The site on the 50S ribosomal protein L7ae-like protein from Eubacteriales posed a problem of mixed chemistry. Nonpolar side chains and a stretch of loop backbone lay between a basic helix and a pair of acidic residues, so a binder faced both charges and a greasy surface within a small area. All structures and outcomes here came from computational modelling, and none was measured.

Target sequence: MEQRLRHPTDRVVGVKQVLRAVRDGKATRVFLCKDADEFLYRQVESLCQEKRVPLQIMDSMKELGKLCLVGVDTAAAALLK

Starting binder, an 86-residue minibinder: QSIEEIFYKYGEFFFPYFYRIYRKLGYSKEEAIKLFEEEMERYLSKFIQYFDDFDDDDDDEDEDEEFIFAFFADRLERLEAKAAAQ

Here is the predicted structure of the unmutated complex.
Amino acid sequence: MEQRLRHPTDRVVGVKQVLRAVRDGKATRVFLCKDADEFLYRQVESLCQEKRVPLQIMDSMKELGKLCLVGVDTAAAALLK
Amino acid sequence: QSIEEIFYKYGEFFFPYFYRIYRKLGYSKEEAIKLFEEEMERYLSKFIQYFDDFDDDDDDEDEDEEFIFAFFADRLERLEAKAAAQ
């Protein structure tokens, strides 16, 4: 699962892209960081619950950014169908 | 329209509601204005960190506006609740 985060064609990065992917039914799993802004966290968590998309909680935005091979802290990422 | 422009547009819209609550909480006119300006800077800095650098398509501007509105509304609700608890 986490290995696929390395491949840009298999995933999206960032809360905006994650919410869009979940809303469009394209997300198979979402990664969400504990240290994300509280409002942003709730938006992602709530939508995943509503759309019944598996949600995995990550310890830090820094770690998620590294897993996705991007040069920035990342609050959320999603794997795509 | 840039994300910063949208953000300040909704800041202007929400200012009177935040201001009224700050005044009820005991802040002076000058303090209430300054407090809101400080909150705006914090909000913008968090919101800028939100965009991934690979999003080159701005055709979802309506989504950005809805999200920014919800962001301000959430902050306002929290402030209203805090004020009501005093």
């Amino acid at each position: 699962m986490e290995q696929r985060l390395r491949h840009p064609t298999d995933r999206v990065v960032g809360v905006k892209q994650v919410l869009r992917a979940v809303r469009d039914g394209k997300a198979t799993r979402v990664f969400l960081c504990k240290d994300a802004d509280e409002f942003l966290y709730r938006q992602v968590e709530s939508l995943c619950q509503e759309k019944r998309v598996p949600l995995q909680i990550m310890d830090s935005m820094k770690e998620l950014g590294k897993l996705c091979l991007v040069g920035v802290d990342t609050a959320a990422a999603a794997l795509l169908k | 329209q840039s994300i910063e422009e949208i953000f300040y547009k909704y800041g202007e819209f929400f200012f009177p509601y935040f201001y009224r609550i700050y005044r009820k909480l005991g802040y002076s006119k000058e303090e209430a204005i300054k407090l809101f300006e400080e909150e705006m800077e914090r909000y913008l800095s968090k919101f800028i960190q939100y965009f991934d650098d690979f999003d080159d398509d701005d055709d979802d501007e309506d989504e950005d506006e809805e999200f920014i509105f919800a962001f301000f509304a959430d902050r306002l609700e929290r402030l209203e609740a805090k004020a009501a608890a005093q």

At the start, the binder's second helix set Tyr50 against the target's Val15 and Leu40, and its third helix laid Phe67 and Phe71 over the target's Phe39. An acidic loop joined these helices and passed the target's Lys16 and Arg20.

The first design put leucine in place of Phe54, asparagine in place of Asp64 and tryptophan in place of Phe67. In silico, this lowered affinity, and the substitutions were dropped. Loop residue 54 had made no lasting contact, but Asp64 had formed a salt bridge with the target's Lys16, and Phe67 had rested on its Leu19, Phe39, Leu40 and Gln43. Lost charge or added bulk could have been responsible, but the variant could not be placed reliably on the target.

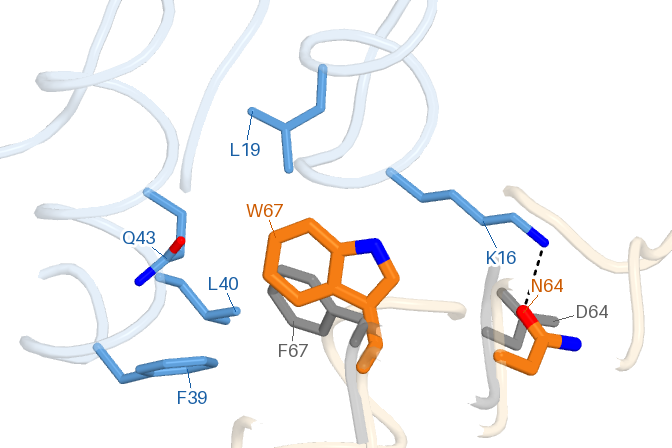
Tryptophan in place of Phe67 and asparagine in place of Asp64 near the target's Lys16, Phe39 and Leu40, with old side chains gray, new ones orange and target residues blue. In every panel, a dashed line is a polar contact in that particular model; the discussion ignores those that don't recur across predictions.

Alanine in place of Lys46, histidine in place of Gln49 and glycine in place of Asp53 together favored binding in the model, and this became the working design. In the second helix, Ala46 still touched the target's Asp37, without the salt bridge, while His49 reached its Met61 and Asp73 where glutamine had held nothing. Gly53, in the loop, grazed the target's Val13. The ring's new contacts were a plausible source of the gain, though no substitution was tested alone.

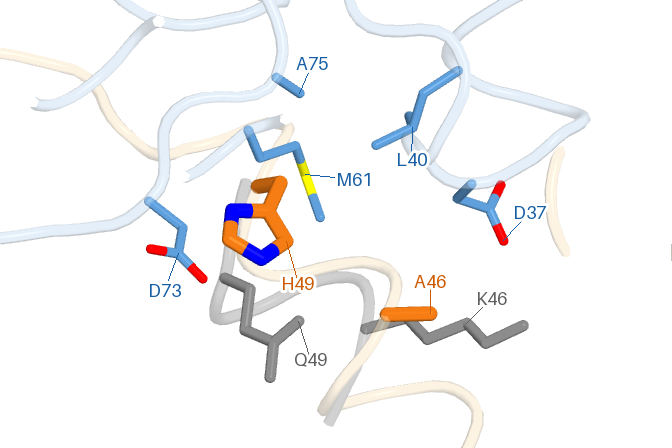
Histidine in place of Gln49 and alanine in place of Lys46, with the target's Asp37, Met61 and Asp73.

What glutamine in place of Asp52 did was boost predicted binding, and it was kept. Aspartate at this loop position had touched only the target's Gly14. The longer, neutral glutamine also lay against Val13 and Thr74 and hydrogen-bonded to the latter, while the binder's Gly53 backbone gained a hydrogen bond to the target's Gln17. Reach and an amide able to donate hydrogen bonds probably both helped.

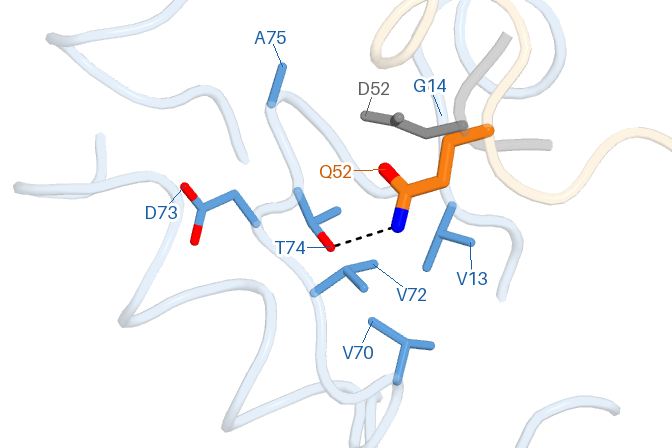
Glutamine in place of Asp52, with the target's Val13, Gly14 and Thr74.

With isoleucine in place of His49, the modelled target was engaged far worse than by the working design, which stayed unchanged. His49 now lay against the target's Met61 and Ala75 and made a backbone hydrogen bond with its Val15. Isoleucine lost these and only brushed Asp73, and the binder's Gln52 slipped off the target's Val13 and Thr74. A side chain branched close to the backbone may have unsettled this whole segment.

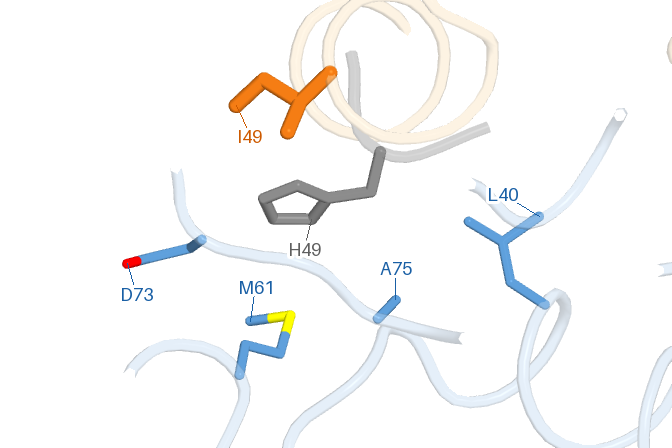
Isoleucine in place of His49, with the target's Met61, Asp73 and Ala75.

Computed binding strength with tyrosine in place of Arg78 seemed level with the working design, so arginine stayed. From the third helix it had paired with the target's Glu38 while sitting near the like charge of its Arg42, and tyrosine held neither. Attraction and repulsion may have roughly cancelled. The binder's Gly53 hydrogen bond and Arg75 salt bridge also disappeared without evident cost.

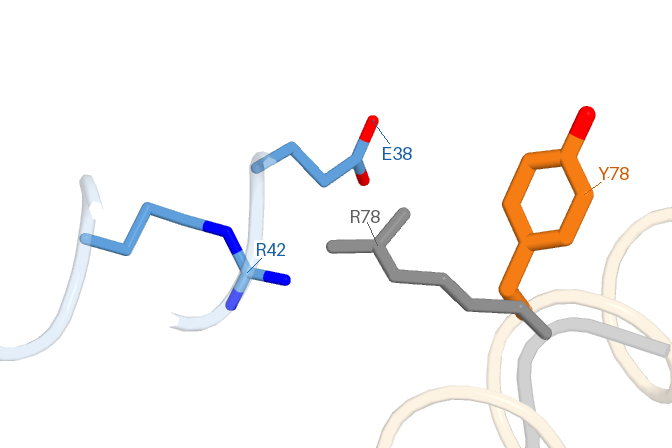
Tyrosine in place of Arg78, with the target's Glu38 and Arg42.

With alanine in place of Gln52 and aspartate in place of Gly53, the binder likely ranked below the working design, and neither was kept. Alanine retained the target's Val13 but could not hydrogen-bond to Thr74. Position 53 lost its backbone bond to the target's Gln17, and His49 lost its own to the target's Val15. The shorter side chain or the loss of glycine's flexibility could have loosened the loop.

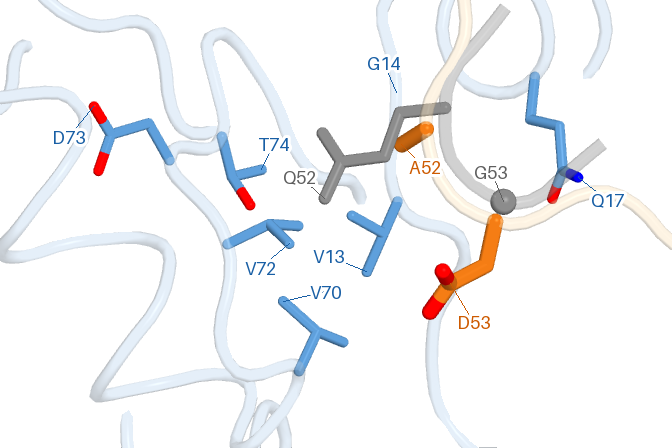
Alanine in place of Gln52 and aspartate in place of Gly53, with the target's Val13, Gln17 and Thr74.

In silico, alanine in place of Phe67, glycine in place of Ala70 and valine in place of Phe71 lowered affinity, and they were set aside. All lay in the third helix, facing the target's Phe39. Ala67 gave up the target's Leu40 and Gln43 and scarcely reached Phe39, whereas Val71 kept its predecessor's partners and added Leu40. Less nonpolar cover at 67 was a likely cost, and glycine may also have weakened the helix.

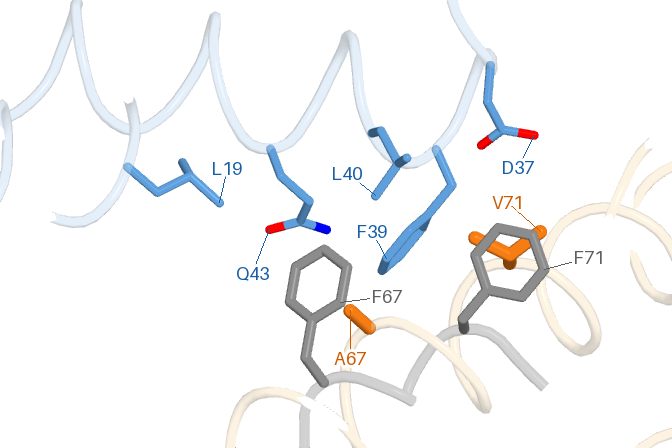
Valine in place of Phe71 and alanine in place of Phe67, with the target's Asp37, Phe39 and Leu40.

Glutamate in place of Asp59, within the acidic loop, had a neutral influence on predicted binding and was not adopted. Neither side chain held the target steadily, and the charge was the same.

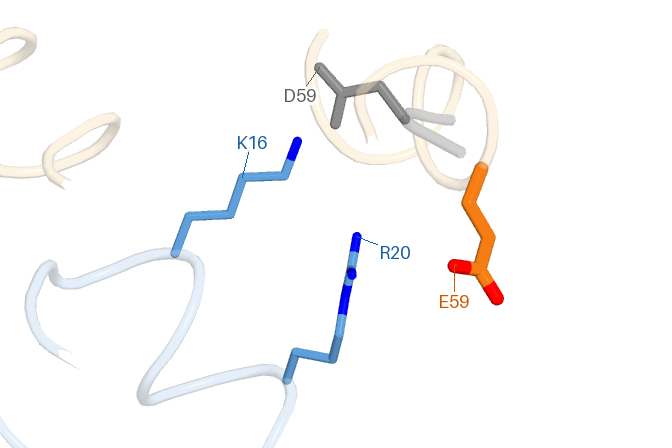
Glutamate in place of Asp59, with the target's Lys16 and Arg20.

Leucine in place of Phe51 left computed binding essentially as it was, and phenylalanine stayed. At the end of the second helix, the ring had leaned on the target's Lys16, which leucine only skimmed. Close contact there appeared to matter little.

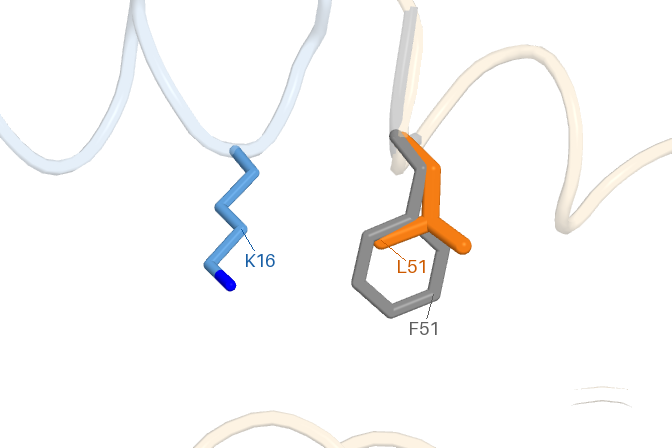
Leucine in place of Phe51, with the target's Lys16.

With glutamate in place of Gln52 and asparagine in place of Asp74, the target was engaged less well in the model, so the working design stood. Glutamate matched glutamine's shape but lost the hydrogen bond to the target's Thr74 and made only glancing contacts, perhaps repelled by its Asp73. In the third helix, Asn74 still touched the target's Phe39 but had no salt bridge to its Arg42. Either change of charge could have explained the loss.

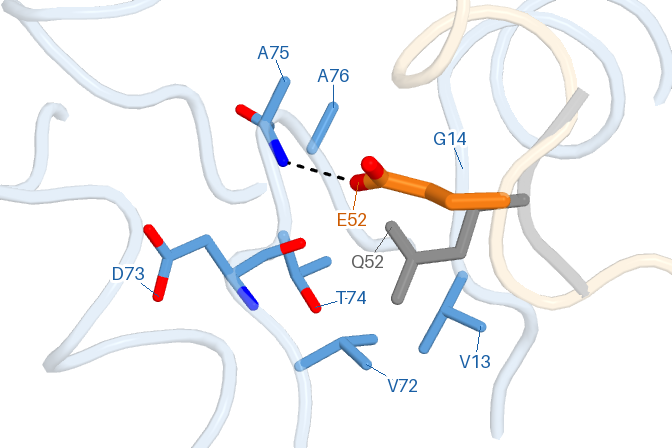
Glutamate in place of Gln52, with the target's Val13, Gly14, Asp73 and Thr74.

Predicted binding strength with phenylalanine in place of Tyr50 and alanine in place of Gln52 seemed far lower than for the working design, and both were discarded. Phe50 still rested on the target's Val15, Lys16 and Leu40, but its backbone hydrogen bonds to Val15 and Lys16 were gone. Ala52 again lost the bond to the target's Thr74. Since tyrosine's hydroxyl had not made those backbone bonds, their loss suggested that the segment had shifted.

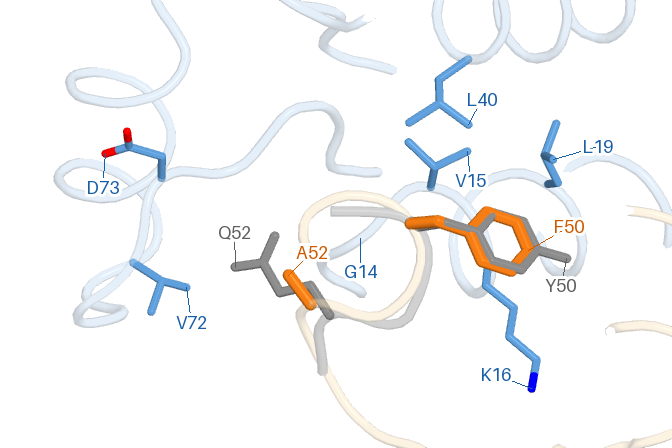
Phenylalanine in place of Tyr50 and alanine in place of Gln52, with the target's Gly14, Val15, Lys16 and Leu40.

With glutamate in place of Asp57 and lysine in place of Arg75, the binder likely ranked far above the working design, and it took over that role. Loop position 57 had no persistent contact before or after, and Lys75, in the third helix, bridged to the target's Asp37 just as arginine had. The contacts did not explain so large a gain.

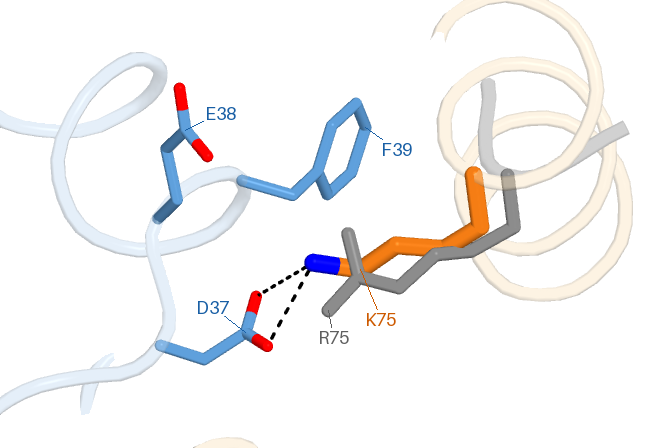
Lysine in place of Arg75, with the target's Asp37, Glu38 and Phe39.

In silico, lysine in place of Ala46, phenylalanine in place of Tyr50 and serine in place of Asp74 lowered affinity sharply, and none was retained. Lys46 touched the target's Asp37 without recovering a salt bridge, Phe50 lost the backbone bond to its Val15, and Ser74 lost the pairing with its Arg42. New nonpolar contacts elsewhere did not compensate. Both designs with Phe50 had fared much worse, which cast suspicion on it without isolating it.

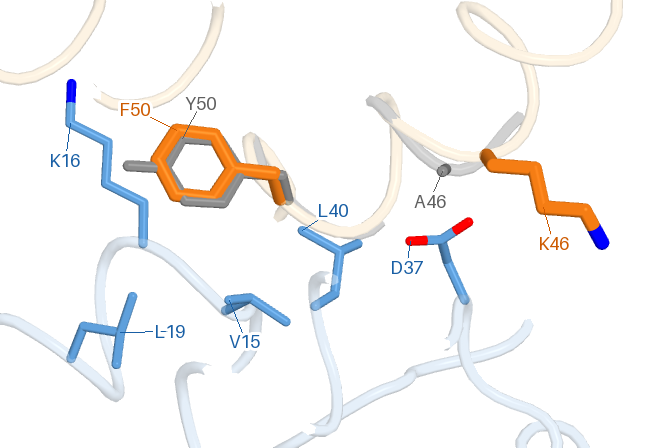
Phenylalanine in place of Tyr50 and lysine in place of Ala46, with the target's Val15, Lys16 and Asp37.

Isoleucine in place of Phe47, within the second helix, favored predicted binding and joined the working design. Neither residue kept contact with the target, but the binder's Asp55 gained a salt bridge to the target's Arg20. The effect was presumably indirect, perhaps through altered packing within the binder that repositioned the loop.

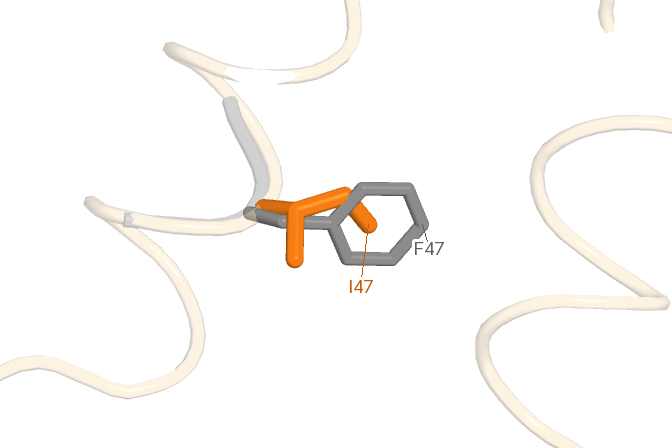
Isoleucine in place of Phe47, with no target residue close enough to be drawn.

Phenylalanine in place of the binder's Arg42, valine in place of Ala46 and serine in place of Ala70 greatly reduced modelled binding, and they were dropped. Phe42 came to graze the target's Asp37, Val46 added contact with its Leu40, and Ser70 stayed at the fringe of its Phe39. Meanwhile His49 left the target's Ala75 and Phe71 left its Asp37. Extra bulk at 46 may have displaced the helices, though the other substitutions could have contributed.

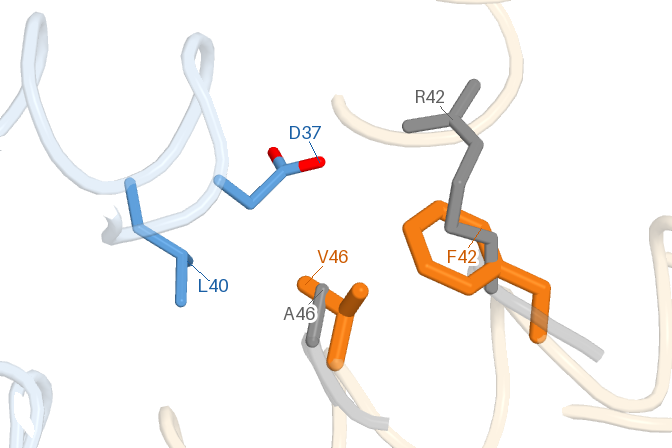
Valine in place of Ala46 and phenylalanine in place of the binder's Arg42, with the target's Asp37 and Leu40.

With alanine in place of Ile21 and tyrosine in place of Phe51, the modelled target was engaged about as well as by the working design, which was retained. Position 21, in the first helix, lay away from the interface, and Tyr51 leaned on the target's Lys16 as phenylalanine had. The binder's loop traded the Asp55 salt bridge for contacts from Gly53 and Phe54, apparently an even exchange.

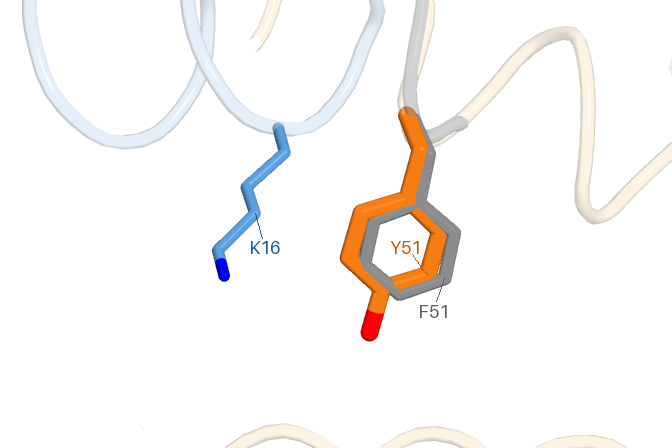
Tyrosine in place of Phe51, with the target's Lys16.

Expected binding strength with valine in place of His49 seemed lower than for the working design, so histidine stayed. Valine touched the target's Ala75 but lost Met61 and the backbone bond to Val15, and the binder's Asp58 parted from the target's Arg20. Like isoleucine, it suggested that a branched aliphatic side chain was a poor stand-in for the flat ring.

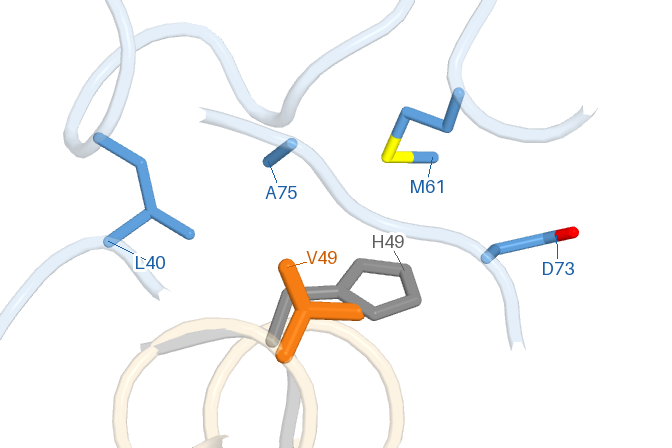
Valine in place of His49, with the target's Met61, Asp73 and Ala75.

With arginine in place of Gln52 and glycine in place of Ala70, the binder likely ranked far below the working design, and neither was kept. Arginine abandoned the target's Val13, Gly14 and Thr74 for Val72 and a hydrogen bond to the Asp73 backbone. The binder's Tyr50 came off the target's Leu40, and its Phe51 off Lys16. Arginine may have been too long for this spot, although Gly70, still marginal against the target's Phe39, could have shared the blame.

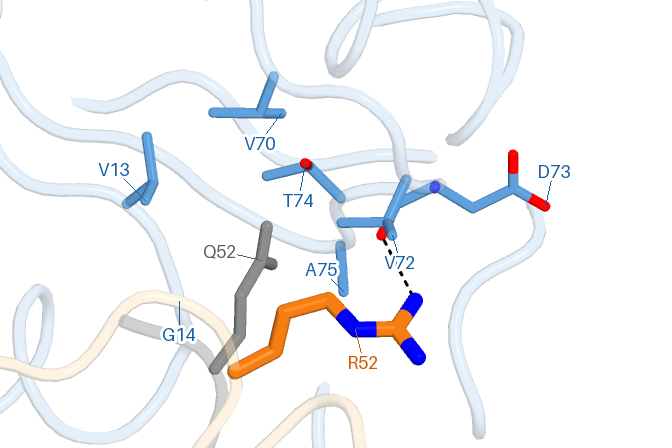
Arginine in place of Gln52, with the target's Val13, Gly14, Val72, Asp73 and Thr74.

The best design overall was the one made by putting isoleucine in place of Phe47. It carried Ala46, Ile47, His49, Gln52, Gly53, Glu57 and Lys75, was predicted to bind far better than the start, and had a confidently modelled interface.

Final sequence: QSIEEIFYKYGEFFFPYFYRIYRKLGYSKEEAIKLFEEEMERYLSAIIHYFQGFDDEDDDEDEDEEFIFAFFADKLERLEAKAAAQ

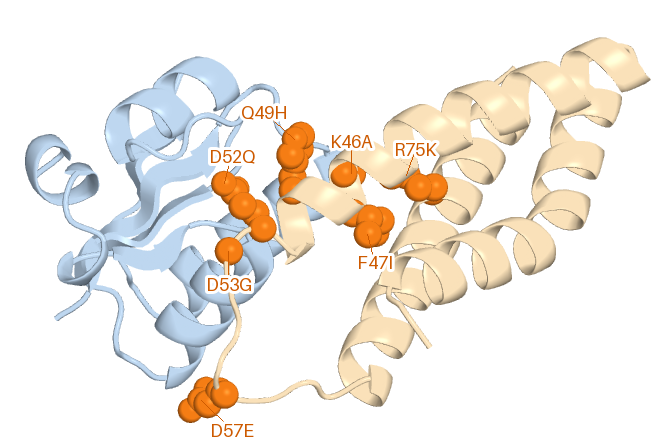
The whole final complex, with the target pale blue, the binder pale orange and side chains that differ from the start as orange spheres.

The predictions favored a binder whose His49 and Tyr50 lay close enough to hydrogen-bond, backbone to backbone, with the target's Val15 and Lys16, followed by a neutral Gln52 reaching the target's Thr74. They favored aromatic cover from Phe67 over the target's Phe39 and Leu40, with Phe71 alongside. Around this core, the final model matched charges: the binder's Asp55, Glu57, Asp58 and Asp64 faced the target's Lys16 and Arg20, its Asp74 met the target's Arg42, and its Lys75 met the target's Asp37. Alanine at binder position 46 and isoleucine at 47 belonged to improved designs, while 51, 59 and 78 tolerated the changes tried.

The clearest thing to avoid was a branched aliphatic residue at 49. On the weaker evidence of combined substitutions, the predictions also disfavored a small or charged residue at 52, phenylalanine at 50, more bulk at 46, a much smaller or larger residue at 67, replacing Ala70, and neutralizing Asp64 or Asp74.